# A minibinder for maize actin-depolymerizing factor 1

The target is actin-depolymerizing factor 1 from Zea mays.

Target sequence: MANSSSGLAVNDECKVKFRELKSRRTFRFIVFRIDDTDMEIKVDRLGEPNQGYGDFTDSLPANECRYAIYDLDFTTIENCQKSKIFFFSWSPDTARTRSKMLYASSKDRFRRELDGIQCEIQATDPSEMSLDIVRSRTN

Starting binder: DEELSLDEEIDKMMDEAMKKAKEDYKKYGEESITEESVSELADIFAMLFKRNGKGNYPLPEEVLKEKAYKALKTFLQQ

Co-folded model of the target and the binder:
Amino acid sequence: MANSSSGLAVNDECKVKFRELKSRRTFRFIVFRIDDTDMEIKVDRLGEPNQGYGDFTDSLPANECRYAIYDLDFTTIENCQKSKIFFFSWSPDTARTRSKMLYASSKDRFRRELDGIQCEIQATDPSEMSLDIVRSRTN
Amino acid sequence: DEELSLDEEIDKMMDEAMKKAKEDYKKYGEESITEESVSELADIFAMLFKRNGKGNYPLPEEVLKEKAYKALKTFLQQ
Repeated sequence: MANSSSGLAVNDECKVKFRELKSRRTFRFIVFRIDDTDMEIKVDRLGEPNQGYGDFTDSLPANECRYAIYDLDFTTIENCQKSKIFFFSWSPDTARTRSKMLYASSKDRFRRELDGIQCEIQATDPSEMSLDIVRSRTN
Repeated sequence: DEELSLDEEIDKMMDEAMKKAKEDYKKYGEESITEESVSELADIFAMLFKRNGKGNYPLPEEVLKEKAYKALKTFLQQ
């Protein structure tokens, strides 16, 4: 089923940049926004590989919704280097109600367009996406 | 000054619908998510997608209701 039948298009750049992150690790994170003029999900921001989680959380607007991807590097207890791709749904309480509803109603479809997401986090404030929480999901 | 744009009308309708939904959810839990409440929000989504005018493509009623249901579940569970 094409995503146009759901009312929100996914800009090709979203999938291109996600694929690039996944295959070439060219970005630490990707932030997406819904453009409700175009009714389209677009790339909002790209994180450089040398940026960290603090740079990612700082990139999320305090009063607006976003989706995001963060590529977390970690070392297992067996000393193996691994990475895990996290999907974030950022929906702060201070965002416009229709934005919160639009993001909530579109999340599952958008996530399905991004093949290879391993974990999902829903957050309404920064404490719900602390690095401790994210790391606890790498089990 | 007295007349709301379509955009402002949609915002107002969405705010009112979600305020009521939160109040009903406190009283009745998941039973507050009814065919009627889903249909009301679906109508607002229909106005939103039509307002944006892209191709005048009306979304199927089933799609609008699915969006409304998912939004209510997500929003009320926060």

However plausible, the structures and binding effects described here are all computed, not measured.

## Helix 1 and the loop after helix 2

The first candidate carries D7E. The binder's Asp7, in helix 1, rests against the target's Arg98 and forms a salt bridge with it. In sum, the prediction is an improvement. Glu7 keeps the bridge and adds a backbone hydrogen bond to that arginine, perhaps because the longer side chain allows a better arrangement here. This becomes the incumbent.

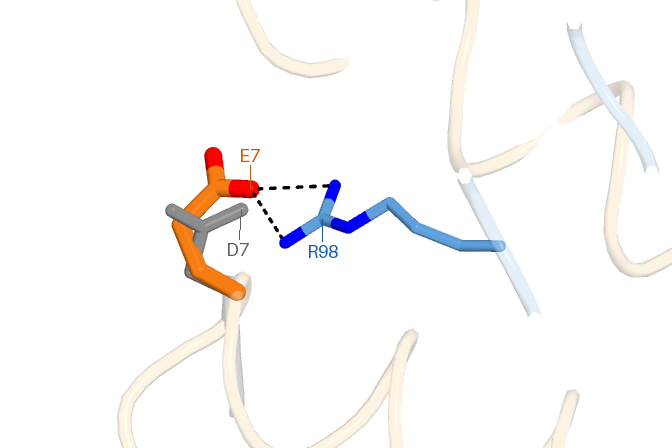
D7E beside target Arg98, with the old side chain gray, the new one orange and target residues blue. Here and below, any dashes link polar atoms that lie close in one sampled model; the description keeps to bonds found in a majority of the models.

Next come M18Y, R51H and K70M. Binder Met18 touches target Thr97 and Met101, while binder Arg51 and Lys70 pair with target Asp36 and Asp108, respectively. Versus the incumbent, this candidate is predicted to bind about equally well and is set aside. Tyr18 also reaches target Lys100, but both salt bridges go, along with nearby like-charge pairings, so gains and losses may cancel.

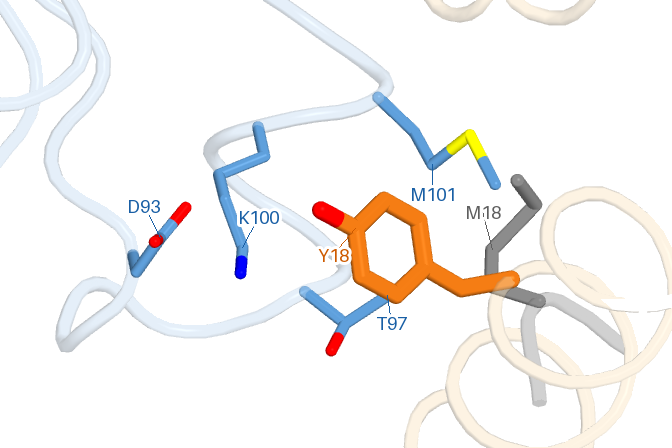
M18Y with target Asp93, Thr97, Lys100 and Met101.

G55E replaces a binder loop glycine that has no lasting target contact. With this mutation, the modelled interaction is essentially undisturbed, and glycine stays. Glu55 hydrogen-bonds to target Ser5 and lies against Gly7, loop contacts that seem to be worth little.

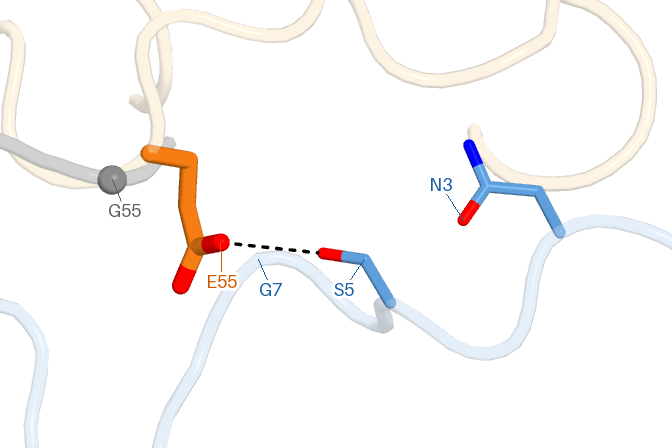
G55E with target Asn3, Ser5 and Gly7.

G55N puts an amide in place of the same glycine. Here predicted binding suffers slightly. Asn55 hydrogen-bonds to the backbone of target Ser4, but the bridge from binder Lys70 to target Asp108 is lost, which may contribute.

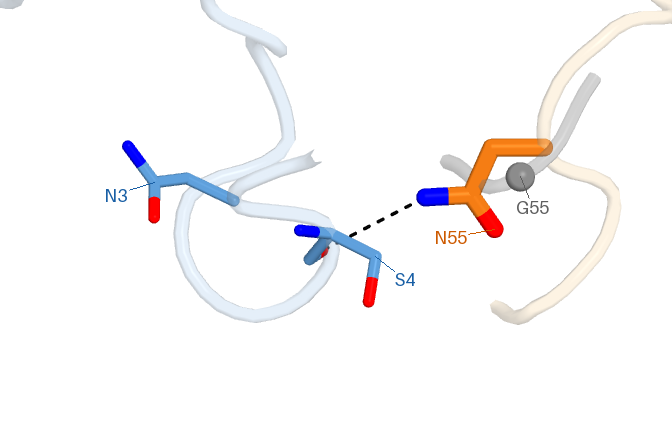
G55N with target Asn3 and Ser4.

M14F alters a helix 1 residue lying across target Thr97, Arg98 and Met101. The computed outlook is slightly positive, and Phe14 is carried forward. It keeps the same partners, and binder Leu41 now also meets target Met101. The rigid ring probably fills this space a little better.

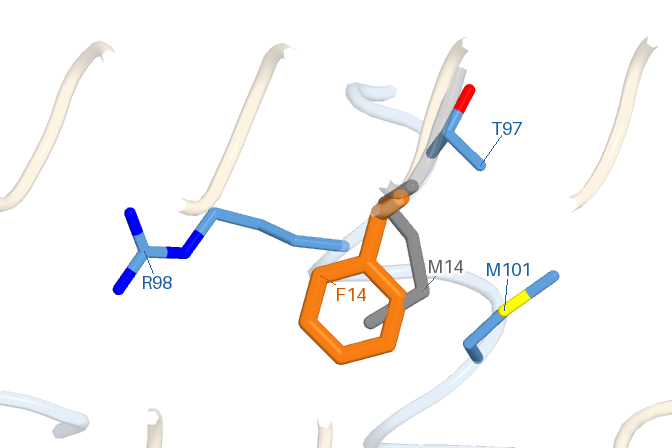
M14F with target Thr97, Arg98 and Met101.

## Helix 3 and the margins of the interface

K67M, K70E and T74I arrive together in helix 3. Binder Lys67 touches target Ser105 and hydrogen-bonds to Ser106; binder Lys70 pairs with target Asp108, and Thr74 meets target Ala104. The predicted result is a slight improvement, and all three are kept. Met67 and Ile74 retain the packing, while Glu70 faces a like charge. More hydrophobic contact may outweigh that repulsion, but the effects cannot be separated.

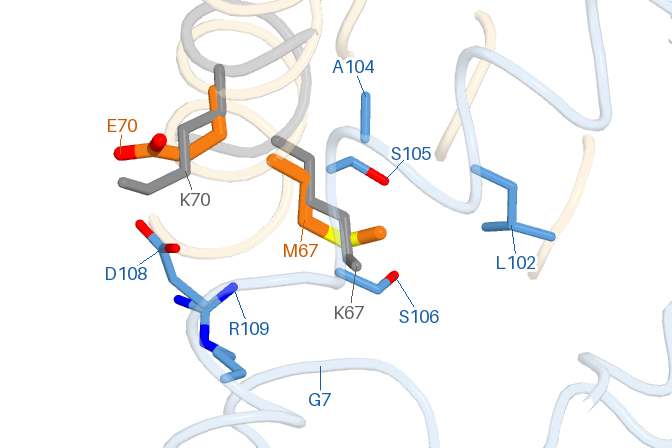
K67M and K70E with target residues including Ser105, Ser106, Asp108 and Arg109.

G55H returns to the binder's uninvolved loop glycine. Against the incumbent, it is expected to bind about as well and is not adopted. His55 lies against target Ala9 and Glu40, hydrogen-bonding to the latter, but contacts lost elsewhere may offset this.

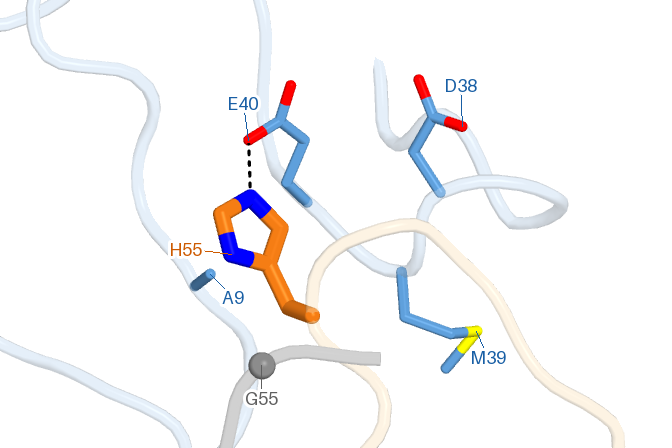
G55H with target Ala9, Asp38, Met39 and Glu40.

I10E and K50L change binder Ile10, which touches target Arg98, and binder Lys50, which has no regular partner. They leave the modelled interaction much as it was, and neither is kept. Leu50 stays clear of the target. Glu10 bridges to Arg98 while binder Glu7 and Asp11 lose their bridges to it, suggesting that the acids merely compete for the arginine.

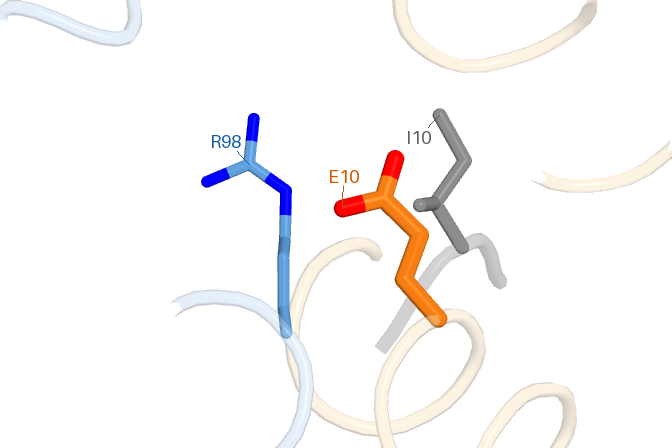
I10E beside target Arg98.

E31K is now paired with G55H; neither original loop residue holds on to the target. For this pair, predicted binding improves slightly, giving a new incumbent. Lys31 makes no stable contact, and His55 only grazes target Ser4 and Asp38. Since G55H alone is neutral, Lys31 or the combination seems responsible, though the contacts do not show how.

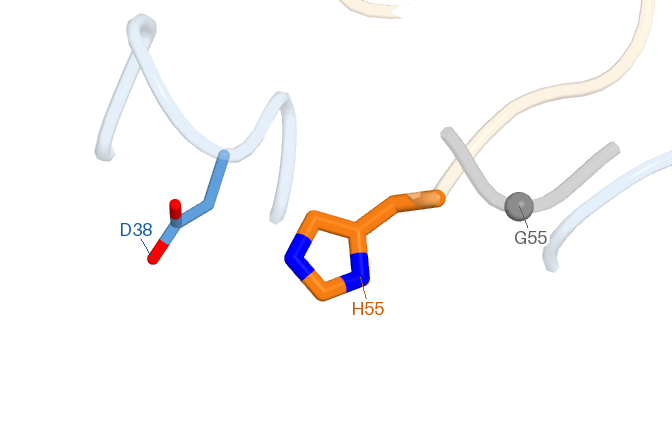
G55H beside target Asp38.

M18L and H55N replace the binder methionine resting on target Thr97 and Met101 and that grazing histidine. The predicted outlook is neutral, so the incumbent stands. Leu18 keeps the same partners and Asn55 finds none. Position 18 apparently accepts various bulky hydrophobic side chains.

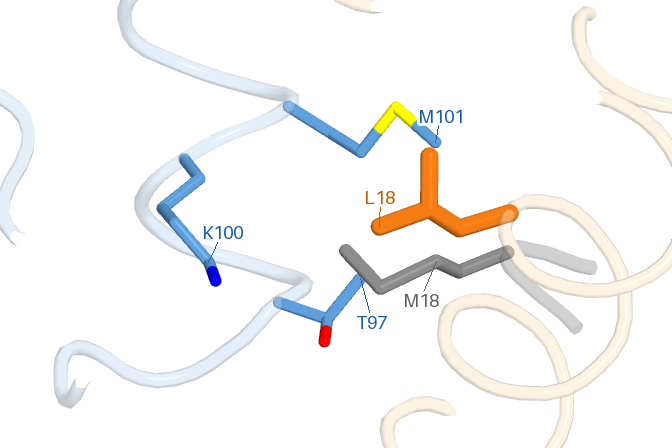
M18L with target Thr97, Lys100 and Met101.

## Around the target's Asp36 loop

N52Y removes a helix 2 asparagine that hydrogen-bonds to the backbone of target Thr37 and Asp38 and touches Met39. Overall, the change is computed to be neutral and is left behind. Tyr52 leans on Thr37 and Met39, so packing may compensate for the lost hydrogen bonds.

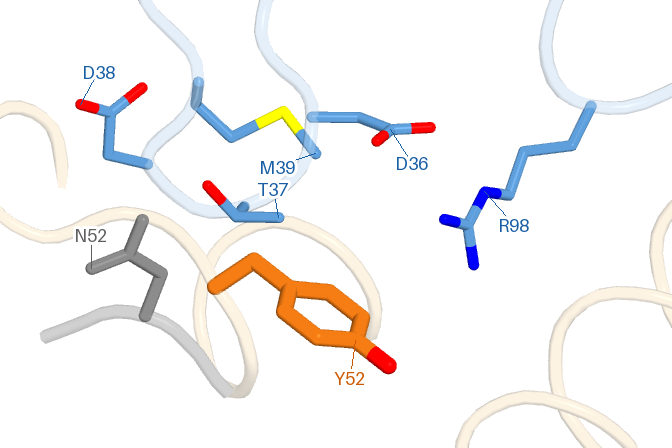
N52Y with target Asp36, Thr37, Asp38, Met39 and Arg98.

R51H and I74Q follow. Binder Arg51 hydrogen-bonds to the backbone of target Asp36 but sits near target Arg98; binder Ile74 touches target Ala104. Compared with the incumbent, predicted binding is about equal, and neither is retained. His51 gives up both the bond and the repulsion, while Gln74 keeps its packing and hydrogen-bonds to target Gln122, plausibly an even trade.

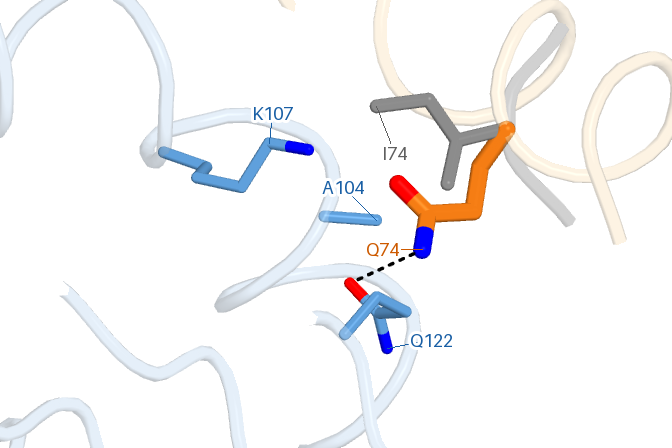
I74Q with target Ala104, Lys107 and Gln122.

F14H and N52Q alter the binder ring covering target Thr97, Arg98 and Met101, and the asparagine holding the target's loop backbone. Together they severely undermine the modelled interaction. His14 loses Thr97, and Gln52 keeps target Met39 but loses the backbone bonds. Since Tyr52 forgoes those bonds harmlessly, a polar ring at position 14 is the likelier cause, though it is not tested alone.

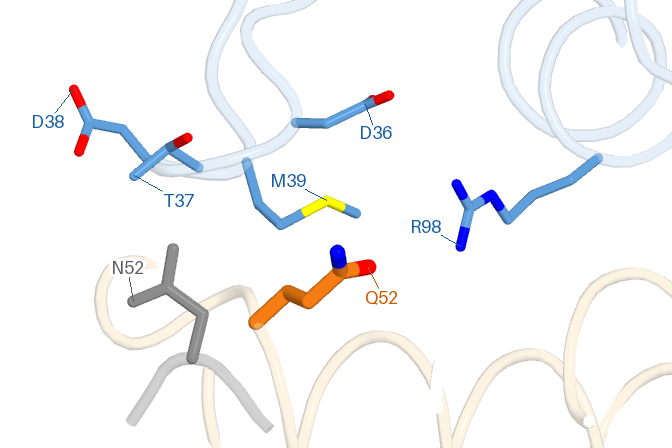
N52Q with target Asp36, Thr37, Asp38, Met39 and Arg98.

I10E reappears with H55Q, replacing the isoleucine against target Arg98 and the histidine brushing target Ser4 and Asp38. In this case, predicted binding is essentially unaffected, and the incumbent remains. Gln55 hydrogen-bonds to the backbone of target Gly7. Glu10 again gains a bridge to Arg98 as binder Asp11 loses its own, apparently just an exchange.

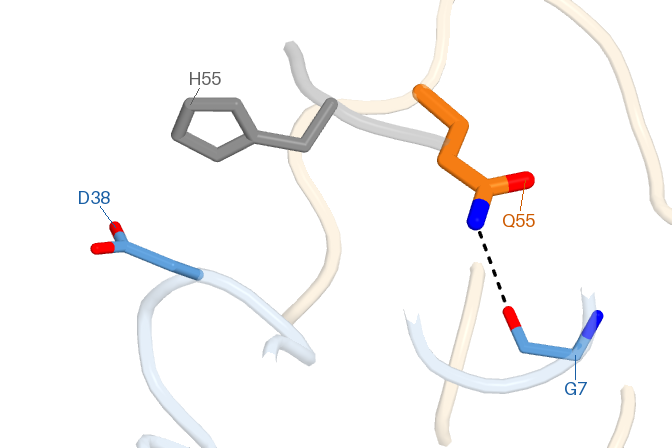
H55Q with target Gly7 and Asp38.

## Along the target helix bearing Met101

M67F puts a ring where the binder's methionine touches target Ser105. The computed outlook is strongly negative. Phe67 additionally reaches target Ser6 and Leu102, but binder Phe45 loses target Ser105 and binder Leu48 loses target Met39. The ring may crowd the interface and disturb the seating of helix 2.

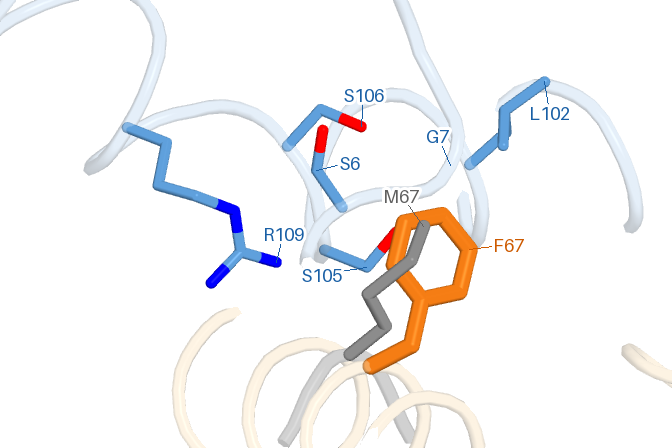
M67F with target residues including Ser6, Leu102 and Ser105.

M47K and F75E change binder residues in helices 2 and 3 that currently lack persistent target contacts. The predicted verdict is an improvement, and both join the incumbent. Lys47 stays off the target, while Glu75 settles against target Lys100 and Ala104. An acid may suit the lysine's neighbourhood, although no salt bridge appears and Lys47 could contribute indirectly.

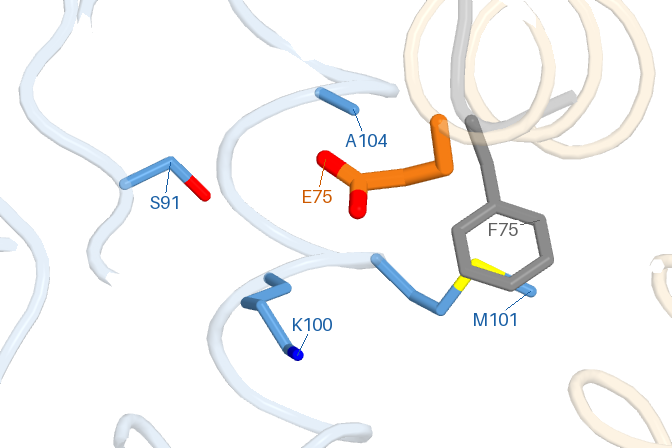
F75E with target Ser91, Lys100, Met101 and Ala104.

F49L, A71Y and I74A come as a set. Binder Phe49 spans target Gly7, Leu8, Met39 and Leu102; binder Ala71 meets target Met101 and Ser105; binder Ile74 meets target Ala104 and Lys107. Versus the incumbent, the candidate is predicted to bind far worse. The binder shifts: Leu49 loses Gly7 and Leu8, Ala74 scarcely reaches Ala104, and helix 1 loses its bridges to target Arg96 and Arg98. Tyr71 adds contact with Ala104 and may act as a wedge while the smaller replacements weaken the packing.

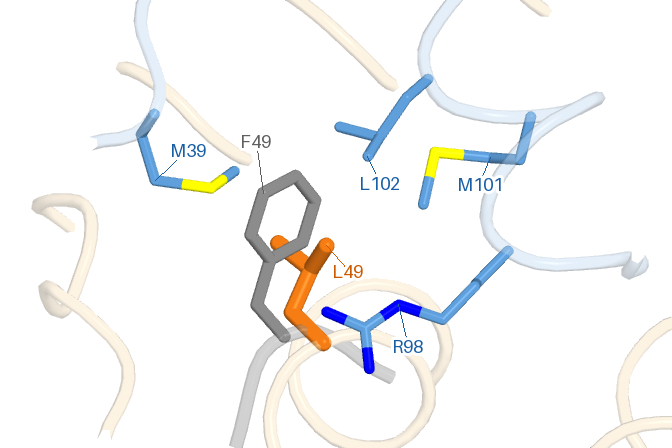
F49L with target Met39, Arg98, Met101 and Leu102, the old binder superimposed on the new pose.

E7D and E70K restore starting residues where binder Glu7 bridges to target Arg98 and binder Glu70 faces target Asp108. The reversions leave the predicted interaction about as strong and are not kept. Asp7 bridges to target Arg96 and Arg98. Lys70 regains its bridge to Asp108 but approaches target Arg112, so either charge at position 70 probably meets some repulsion.

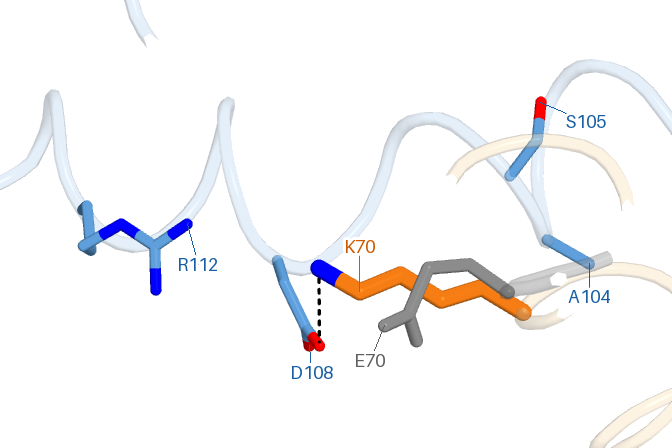
E70K with target Ala104, Ser105, Asp108 and Arg112.

E66A and E75F remove binder Glu66, which pairs with target Arg109, and binder Glu75, which touches target Lys100 and Ala104. Here predicted binding suffers. Neither replacement keeps hold of the target, suggesting that one or both acids are useful beside these basic residues.

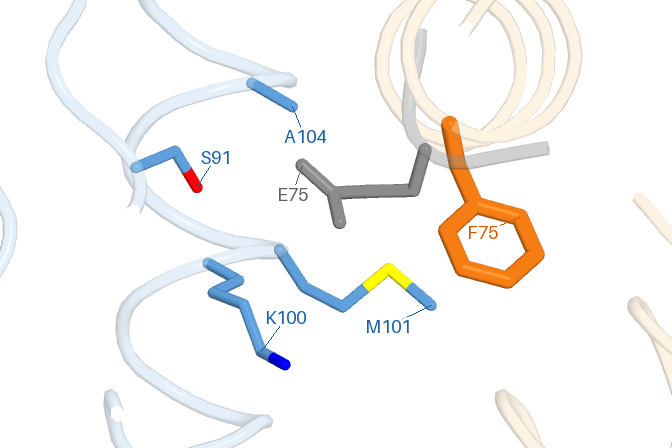
E75F with target Ser91, Lys100, Met101 and Ala104.

## The interface as a whole

The best design is the incumbent established by M47K and F75E, which also carries D7E, M14F, E31K, G55H, K67M, K70E and T74I. It is predicted to bind far better than the start, with a confidently modelled interface.

Final binder: DEELSLEEEIDKMFDEAMKKAKEDYKKYGEKSITEESVSELADIFAKLFKRNGKHNYPLPEEVLKEMAYEALKIELQQ

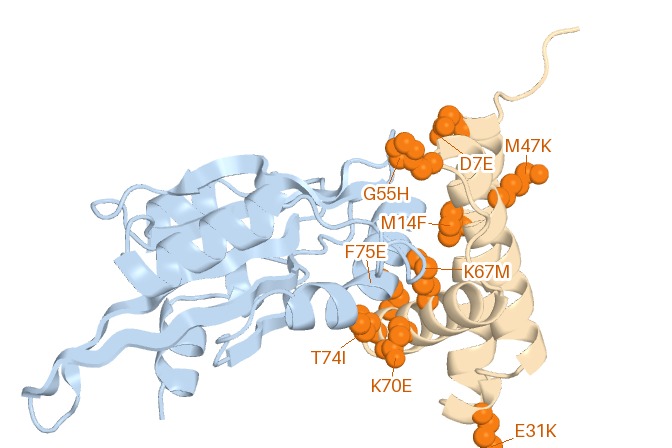
The final complex, target pale blue and binder pale orange, with side chains that differ from the start as orange spheres.

The predictions favor a hydrophobic centre over the target's Met101, Leu102 and Met39. The binder supplies rings at positions 14, 45 and 49, supported by Met18, Leu41 and Leu48. Against target Ala104 and Ser105, the favored arrangement is a flexible Met67, a small Ala71 and a medium-sized residue at 74.

Around this centre, they favor acids: binder positions 7 and 11 near target Arg96 and Arg98, 66 near Arg109, and 75 near Lys100. Binder position 52 accepts asparagine or tyrosine against the target's Asp36 loop, while another acid at 10 or extra contacts from 55 offer little.

The models argue against phenylalanine at 67 and against three combinations: histidine at 14 with glutamine at 52, shrinking 49 and 74 while enlarging 71, and removing the acids at both 66 and 75.